# Refining a minibinder against a putative quinol monooxygenase

The starting design was a 66-residue minibinder that rested two helices against a putative quinol monooxygenase from Clostridioides mangenotii.

Target sequence: MIKIIAKFFIKENELDNALNLCERLVVETRKEDGCISYEVYQDKSYKNQIVILEEWKNQDCLDNHSQADHFKYYVPQIVELSKDKTTNFYTKII

Starting binder: QRSLSESEFEEAYDEAYDDAYAMYQRLRAEAEARGLLTPEVSSQLYQRFYDVMFDIYERLVERLSQ

This is the structural model for those sequences.
């Protein structure tokens, strides 16, 4: 099981555009085999800071995700609407 | 530098994406064959693939806006 925290610092006035892309990404990603969860959160203090919290069954499922059209098409556009991003990968230990 | 049409951008991005993913798969397979494919190495290879692709996308989109 792989946990991913992808944080996006969205550019001024691009939040609605980024969230629209996120909605489309979420709908298609949740259909994928091995997608345990895929959720988007907004920071309570910084409205243009969002995170995608993901859980994947294993690396093979995550590799398949990276070949999906919705990943290839939507994720780079969200990144382009962001002034910065971070992506970190975790295993569950407790 | 010459600008790209939208179709030329998409073609260049798809090609670079395929090349980067193939490199990732090759590195992963090589690590596995050597008995070195730990979860940590697997995550690092995947993260490196992500970073390369987002950098390529950013560089190509600059040419699109010409």
């Amino acid at each position: 099981m792989i946990k991913i925290i992808a944080k996006f610092f969205i550019k001024e006035n691009e939040l609605d555009n980024a969230l629209n892309l996120c909605e489309r990404l979420v709908v298609e990603t949740r259909k994928e085999d091995g997608c345990i969860s895929y959720e988007v959160y907004q920071d309570k203090s910084y409205k243009n800071q969002i995170v995608i919290l993901e859980e994947w069954k294993n690396q093979d499922c995550l590799d398949n995700h990276s070949q999906a059209d919705h990943f290839k098409y939507y994720v780079p556009q969200i990144v382009e609407l962001s002034k910065d991003k971070t992506t970190n990968f975790y295993t569950k230990i407790i | 530098q010459r600008s790209l049409s939208e179709s030329e951008f998409e073609e260049a991005y798809d090609e670079a994406y395929d090349d980067a993913y193939a490199m990732y798969q090759r590195l992963r397979a090589e690590a596995e064959a050597r008995g070195l494919l730990t979860p940590e190495v697997s995550s690092q290879l995947y993260q490196r693939f992500y970073d390369v692709m987002f950098d390529i996308y950013e560089r190509l989109v600059e040419r699109l806006s010409q």

Binder helix 1 laid Tyr17, Tyr21, Tyr24 and Arg28 along a largely polar stretch of the target between Gln59 and Lys72. Helix 2 set Tyr46, Tyr50, Phe54 and Tyr57 against a more hydrophobic surface that included target Leu62, Phe71, Val75, Pro76, Val79 and Phe89. All structures and binding effects were computed, not measured. Each variant was made from the best design so far.

## 1. Y57F

Binder Tyr57, on helix 2, lay against target Pro76 and Glu80. Y57F was modeled and appeared to leave binding about the same, so it was not kept. Phenylalanine held both contacts and added target Gln77, suggesting that the hydroxyl contributed little.

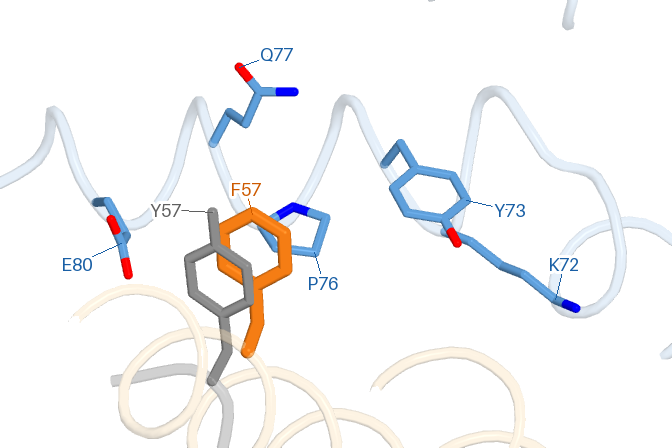
Y57F near target Pro76, Gln77 and Glu80, with the old side chain gray, the new one orange and target residues blue. Throughout, dashed lines are the polar contacts of just the one model drawn; only those that persist from model to model count as bonds in the text.

## 2. F49Y

Binder Phe49, on helix 2, only grazed target Ser66. The binder bearing F49Y outperformed the starting design in the prediction and was carried forward. Tyr49 hydrogen-bonded to target Ser66 and Gln67, so the added hydroxyl probably suited this polar patch. Binder Gln25 also gained a hydrogen bond to target Asp63, and binder Met53 reached target Phe71.

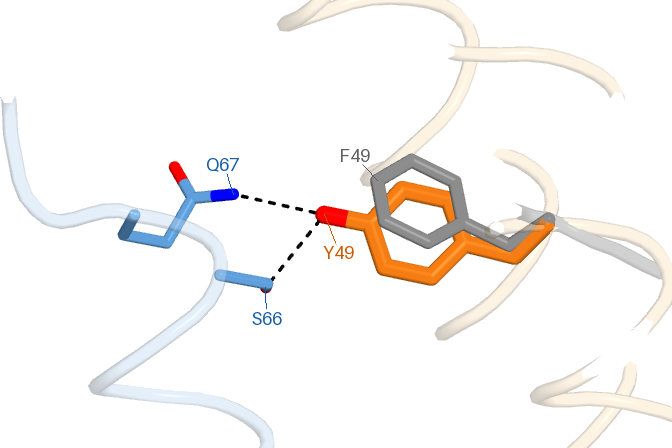
F49Y beside target Ser66 and Gln67.

## 3. E10P

Binder Glu10, on helix 1, made marginal contact with target Tyr73. The predicted effect of E10P was a large reduction in binding, and glutamate stayed. No reliable pose emerged. Proline lacks the backbone NH needed for helical hydrogen bonding and may have distorted the helix.

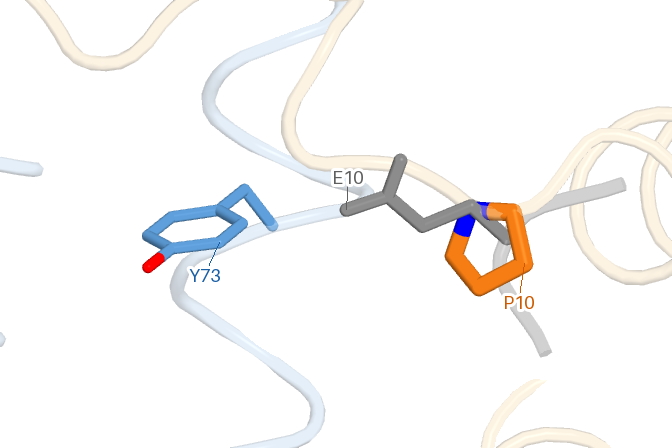
E10P with target Tyr73.

## 4. Y24Q

Binder Tyr24, on helix 1, hydrogen-bonded to target Gln59 and Asp63 and leaned on the latter. Judged against the best design so far, Y24Q conferred greatly diminished predicted binding and was dropped. The binder could not be placed with confidence. Glutamine can form hydrogen bonds too, but probably lacked the ring's reach and rigidity.

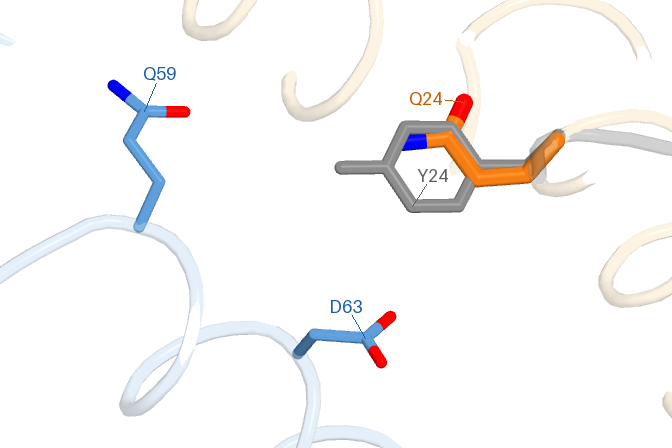
Y24Q with target Gln59 and Asp63.

## 5. R28L

Binder Arg28, on helix 1, now just brushed target Gln59. When modeled, R28L appeared to impair binding severely, so it was discarded. The binding pose became uncertain. A long polar side chain may suit this edge of the site, though so faint a contact did not explain so large a loss.

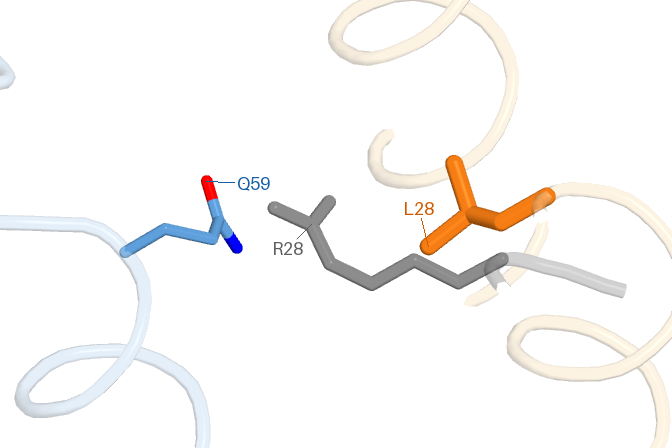
R28L with target Gln59.

## 6. Y17V

Binder Tyr17, on helix 1, touched target Ser66 and Lys72 and hydrogen-bonded to the Ser66 backbone. The binder bearing Y17V was predicted to outperform the best design so far and replaced it. Val17 scarcely reached target Lys72, and binder Tyr49 lost its hydrogen bonds. However, binder Glu10, Ser43 and Tyr46 settled against target Tyr73, Phe89 and Ser66, respectively. Removing a bulky ring may have let both helices seat better.

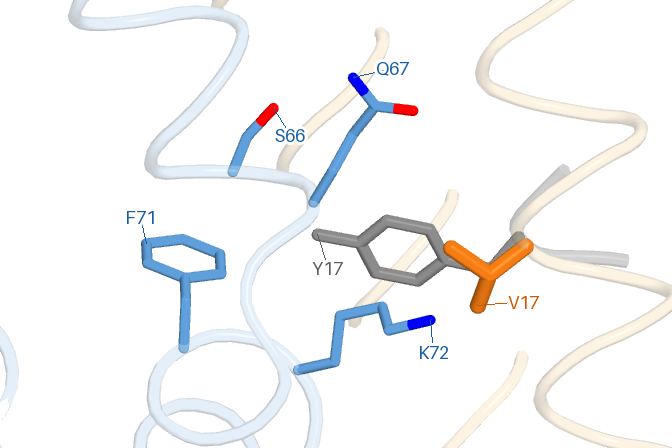
Y17V near target Ser66, Gln67, Phe71 and Lys72.

## 7. S42R

Binder Ser42, on helix 2, lay just within reach of target Gln59. The computed effect of S42R was a reduction in binding, and serine was retained. Arg42 formed salt bridges with target Asp60 and Asp63, but the bridge from binder Asp14 to target Lys72 disappeared, as did the hydrogen bond from binder Tyr24 to target Gln59. The new charge pairs may have come at the expense of helix 1's fit.

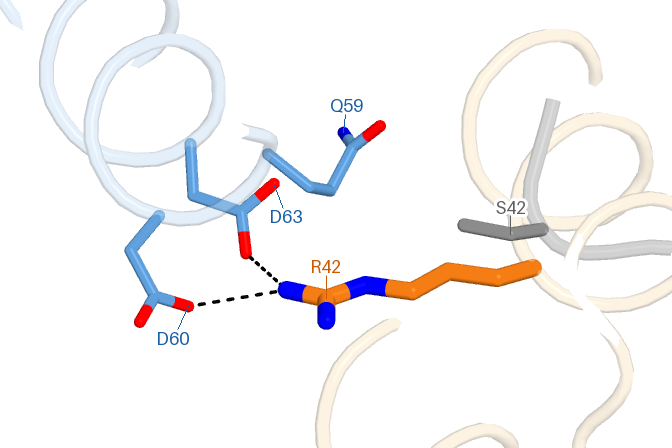
S42R with target Gln59, Asp60 and Asp63.

## 8. F54N

Binder Phe54, on helix 2, contacted target Phe71, Val75, Pro76, Val79 and Lys85. F54N conferred essentially no change in predicted binding and was not adopted. Asn54 touched only target Val79, but binder Tyr50 took up target Val75 and Lys85, which may have compensated.

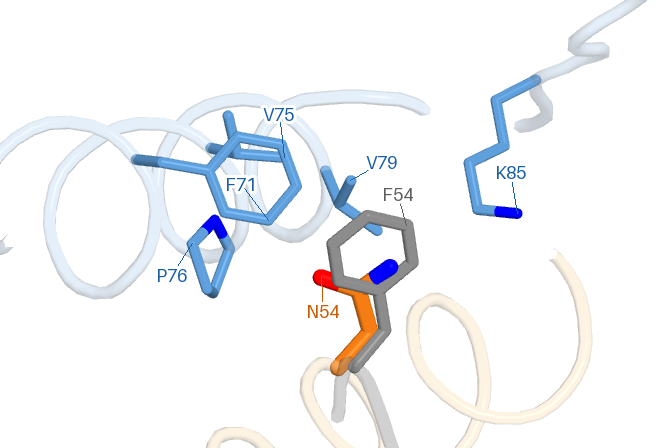
F54N among target Phe71, Val75, Pro76, Val79 and Lys85.

## 9. S43N

Binder Ser43, on helix 2, rested on target Phe89. In the model, S43N appeared to leave binding unaffected, so serine stayed. Asn43 met the same ring. Binder Tyr46 and Tyr49 gained hydrogen bonds to target Ser66 while binder Tyr24 lost its bond to target Gln59, plausibly an even trade.

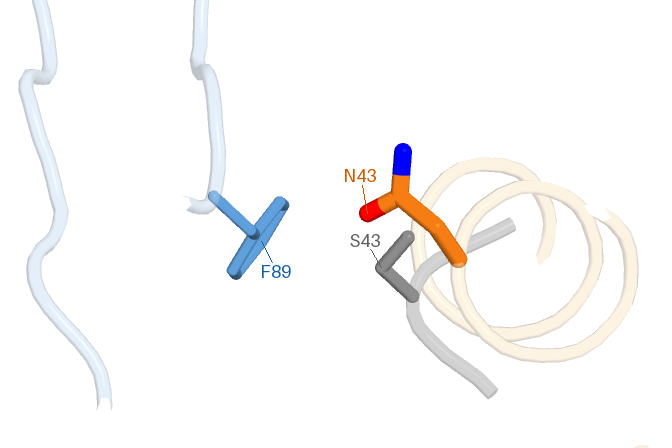
S43N beside target Phe89.

## 10. R28F

In the best design so far, binder Arg28 lay against target Gln59. The binder bearing R28F underperformed that design in the prediction and was set aside. Phe28 found no lasting partner, and binder Tyr24 lost its hydrogen bond to target Gln59 and its packing against Asp63. Like leucine, phenylalanine seemed ill suited to this polar edge.

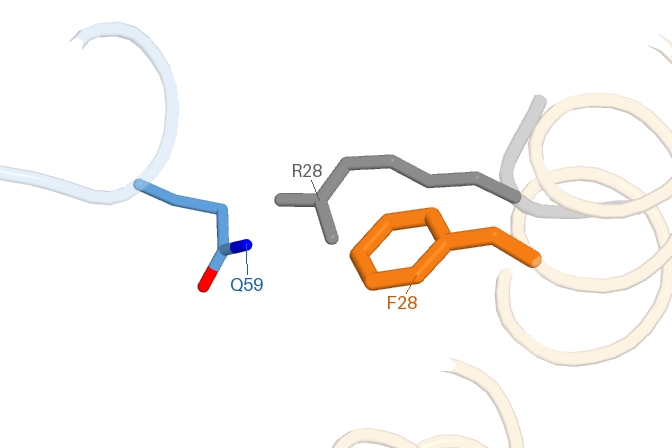
R28F with target Gln59.

## 11. Y46W

Binder Tyr46, on helix 2, hydrogen-bonded to the backbone of target Leu62 and sat among Leu62, Asp63, Ser66 and Phe89. The effect of Y46W was a reduction in predicted binding, and it was rejected. Trp46 kept most of the packing and hydrogen-bonded to target Asp63 instead. The larger ring may have fitted less comfortably, although the contacts showed no clear cause.

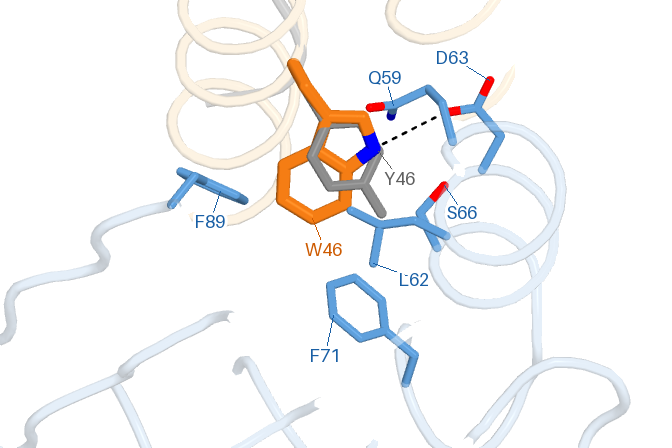
Y46W among target Leu62, Asp63, Ser66 and Phe89.

## 12. Y57G

Binder Tyr57 covered target Pro76, Gln77 and Glu80. Judged against the best design so far, Y57G conferred far weaker predicted binding and was not kept. The model gave no dependable pose. Since phenylalanine had been tolerated, the likely cause was loss of the ring, perhaps compounded by glycine's tendency to loosen helices.

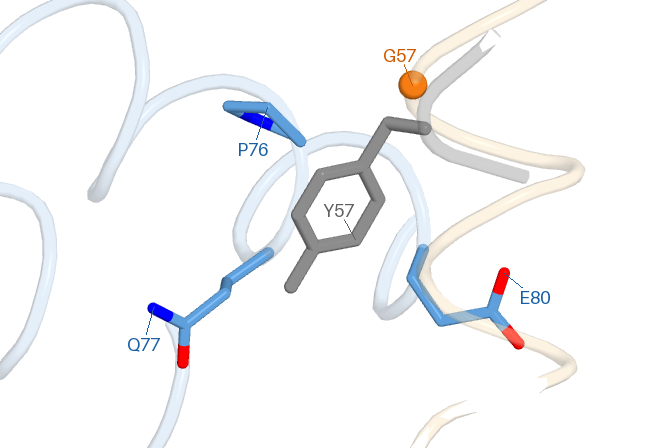
Y57G with target Pro76, Gln77 and Glu80.

## 13. Y13I+R28N

On helix 1, binder Tyr13 touched target Lys72 and Tyr73 and hydrogen-bonded to the Lys72 backbone, while binder Arg28 met target Gln59. Y13I+R28N was modeled and appeared to impair binding, so neither change was kept. Ile13 contacted target Lys72 and Pro76 without the hydrogen bond, Asn28 had no stable contact, and binder Tyr24 lost its hydrogen bonds. Polar anchoring probably suffered at both ends of the helix, but neither change could be singled out.

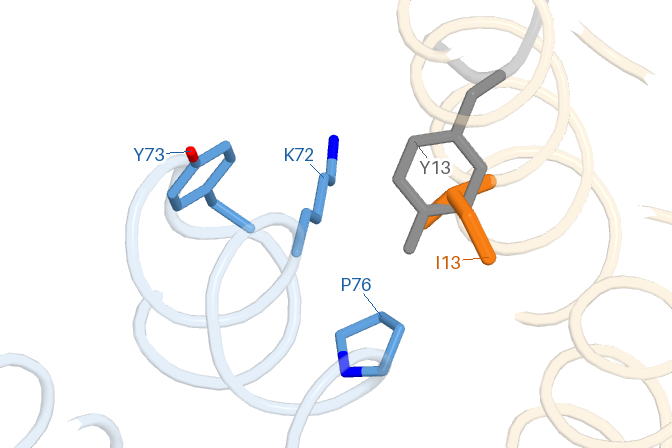
Y13I near target Lys72, Tyr73 and Pro76.

## 14. F9M

Binder Phe9, on helix 1, only skimmed target Tyr73. The binder bearing F9M fell far short of the best design so far in the prediction and was dropped. Met9 made no consistent contact, binder Tyr13 lost its hydrogen bond to target Lys72, and binder Asp14 lost its bond to target Tyr73. The Phe9 ring may have helped to position these neighbors.

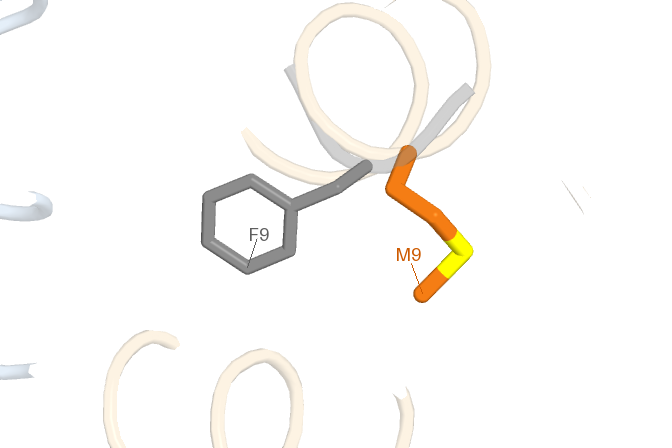
F9M, with the old binder overlaid on the new pose and no target residue near enough to draw.

## 15. Y46F+E58R

On helix 2, binder Tyr46 still hydrogen-bonded to the target Leu62 backbone, and binder Glu58 lay against the like-charged target Glu80. The predicted effect of Y46F+E58R was an improvement in binding, and both changes were carried forward. Phe46 gave up the hydrogen bond but stayed against target Leu62, Ser66 and Phe89. Arg58 contacted target Glu80, and binder Tyr49 regained its bond to target Gln67. Relief of charge repulsion was a plausible contributor, but neither change was tested alone.

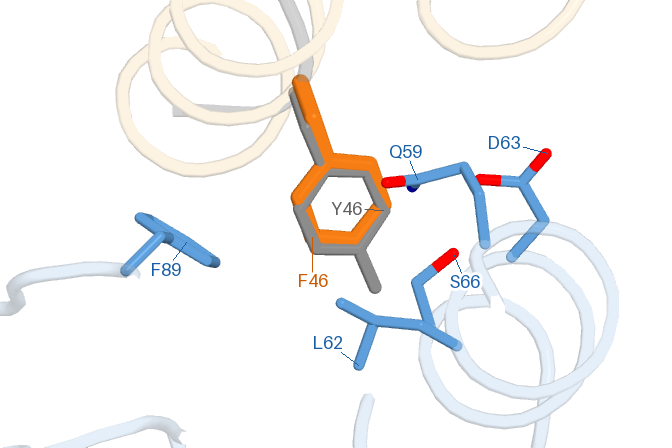
Y46F among target Leu62, Asp63, Ser66 and Phe89.

## 16. S43D

Binder Ser43 now had only a glancing contact with target Phe89. Judged against the best design so far, S43D conferred improved predicted binding and was kept. Asp43 restored packing against that ring, and binder Tyr49 gained a hydrogen bond to the target Ser66 backbone. The similarly sized asparagine had been neutral earlier, so charge or the intervening changes may have mattered, though no salt bridge to the target appeared.

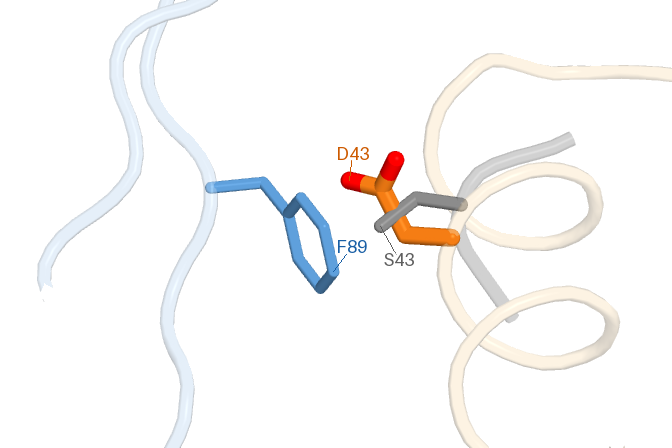
S43D beside target Phe89.

## 17. Y50L

Binder Tyr50, on helix 2, pressed against target Ser66 and Phe71. When modeled, Y50L appeared to enhance binding, and it was adopted. Leu50 touched only target Phe71, which binder Phe54 no longer contacted. A compact nonpolar side chain may have matched this hydrophobic spot better, although no new contact accounted for the gain.

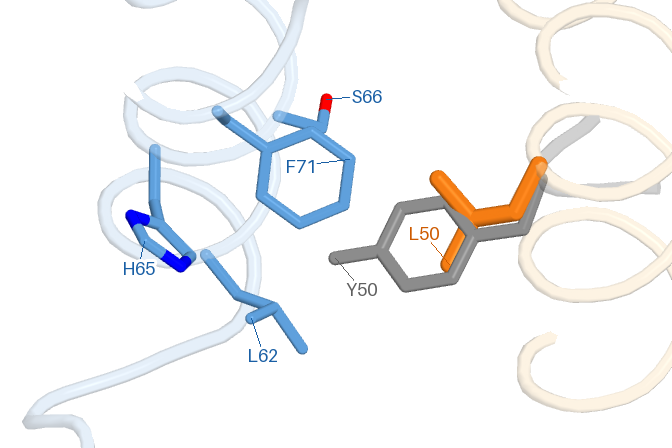
Y50L near target Leu62, His65, Ser66 and Phe71.

## The final design and what this target wants

The best design overall was variant 17, carrying Y17V+S43D+Y46F+F49Y+Y50L+E58R. It was predicted to bind far better than the starting design, with a confidently modeled interface.

Final binder: QRSLSESEFEEAYDEAVDDAYAMYQRLRAEAEARGLLTPEVSDQLFQRYLDVMFDIYRRLVERLSQ

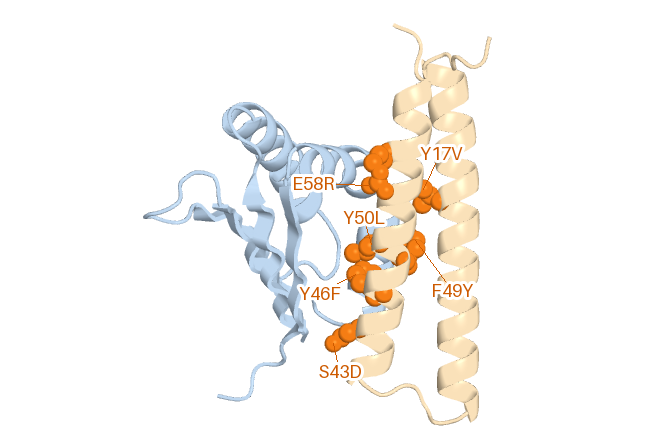
The final complex, with the target pale blue, the binder pale orange and side chains that differ from the start as orange spheres.

On binder helix 2, the predictions favored nonpolar packing: Phe46 against target Leu62 and Phe89, Leu50 against target Phe71, and an aromatic ring at position 57 over target Pro76. Binder position 54 was more forgiving. Around that core they favored Tyr49 hydrogen-bonding to target Ser66 and Gln67, and Asp43 beside target Phe89. Binder Arg58, tested only together with Phe46, ended in a salt bridge with target Glu80.

On binder helix 1, they favored polar anchors, with Tyr13 and Asp14 facing target Lys72 and Tyr73, and Tyr24 facing target Gln59 and Asp63. They also favored the smaller valine at binder position 17, and keeping Phe9 and Arg28 despite their sparse contacts.

The predictions disfavored proline at binder position 10, glycine at 57, glutamine at 24, hydrophobic residues at 28 and tryptophan at 46. They also disfavored arginine at 42, where new salt bridges came with the loss of established contacts.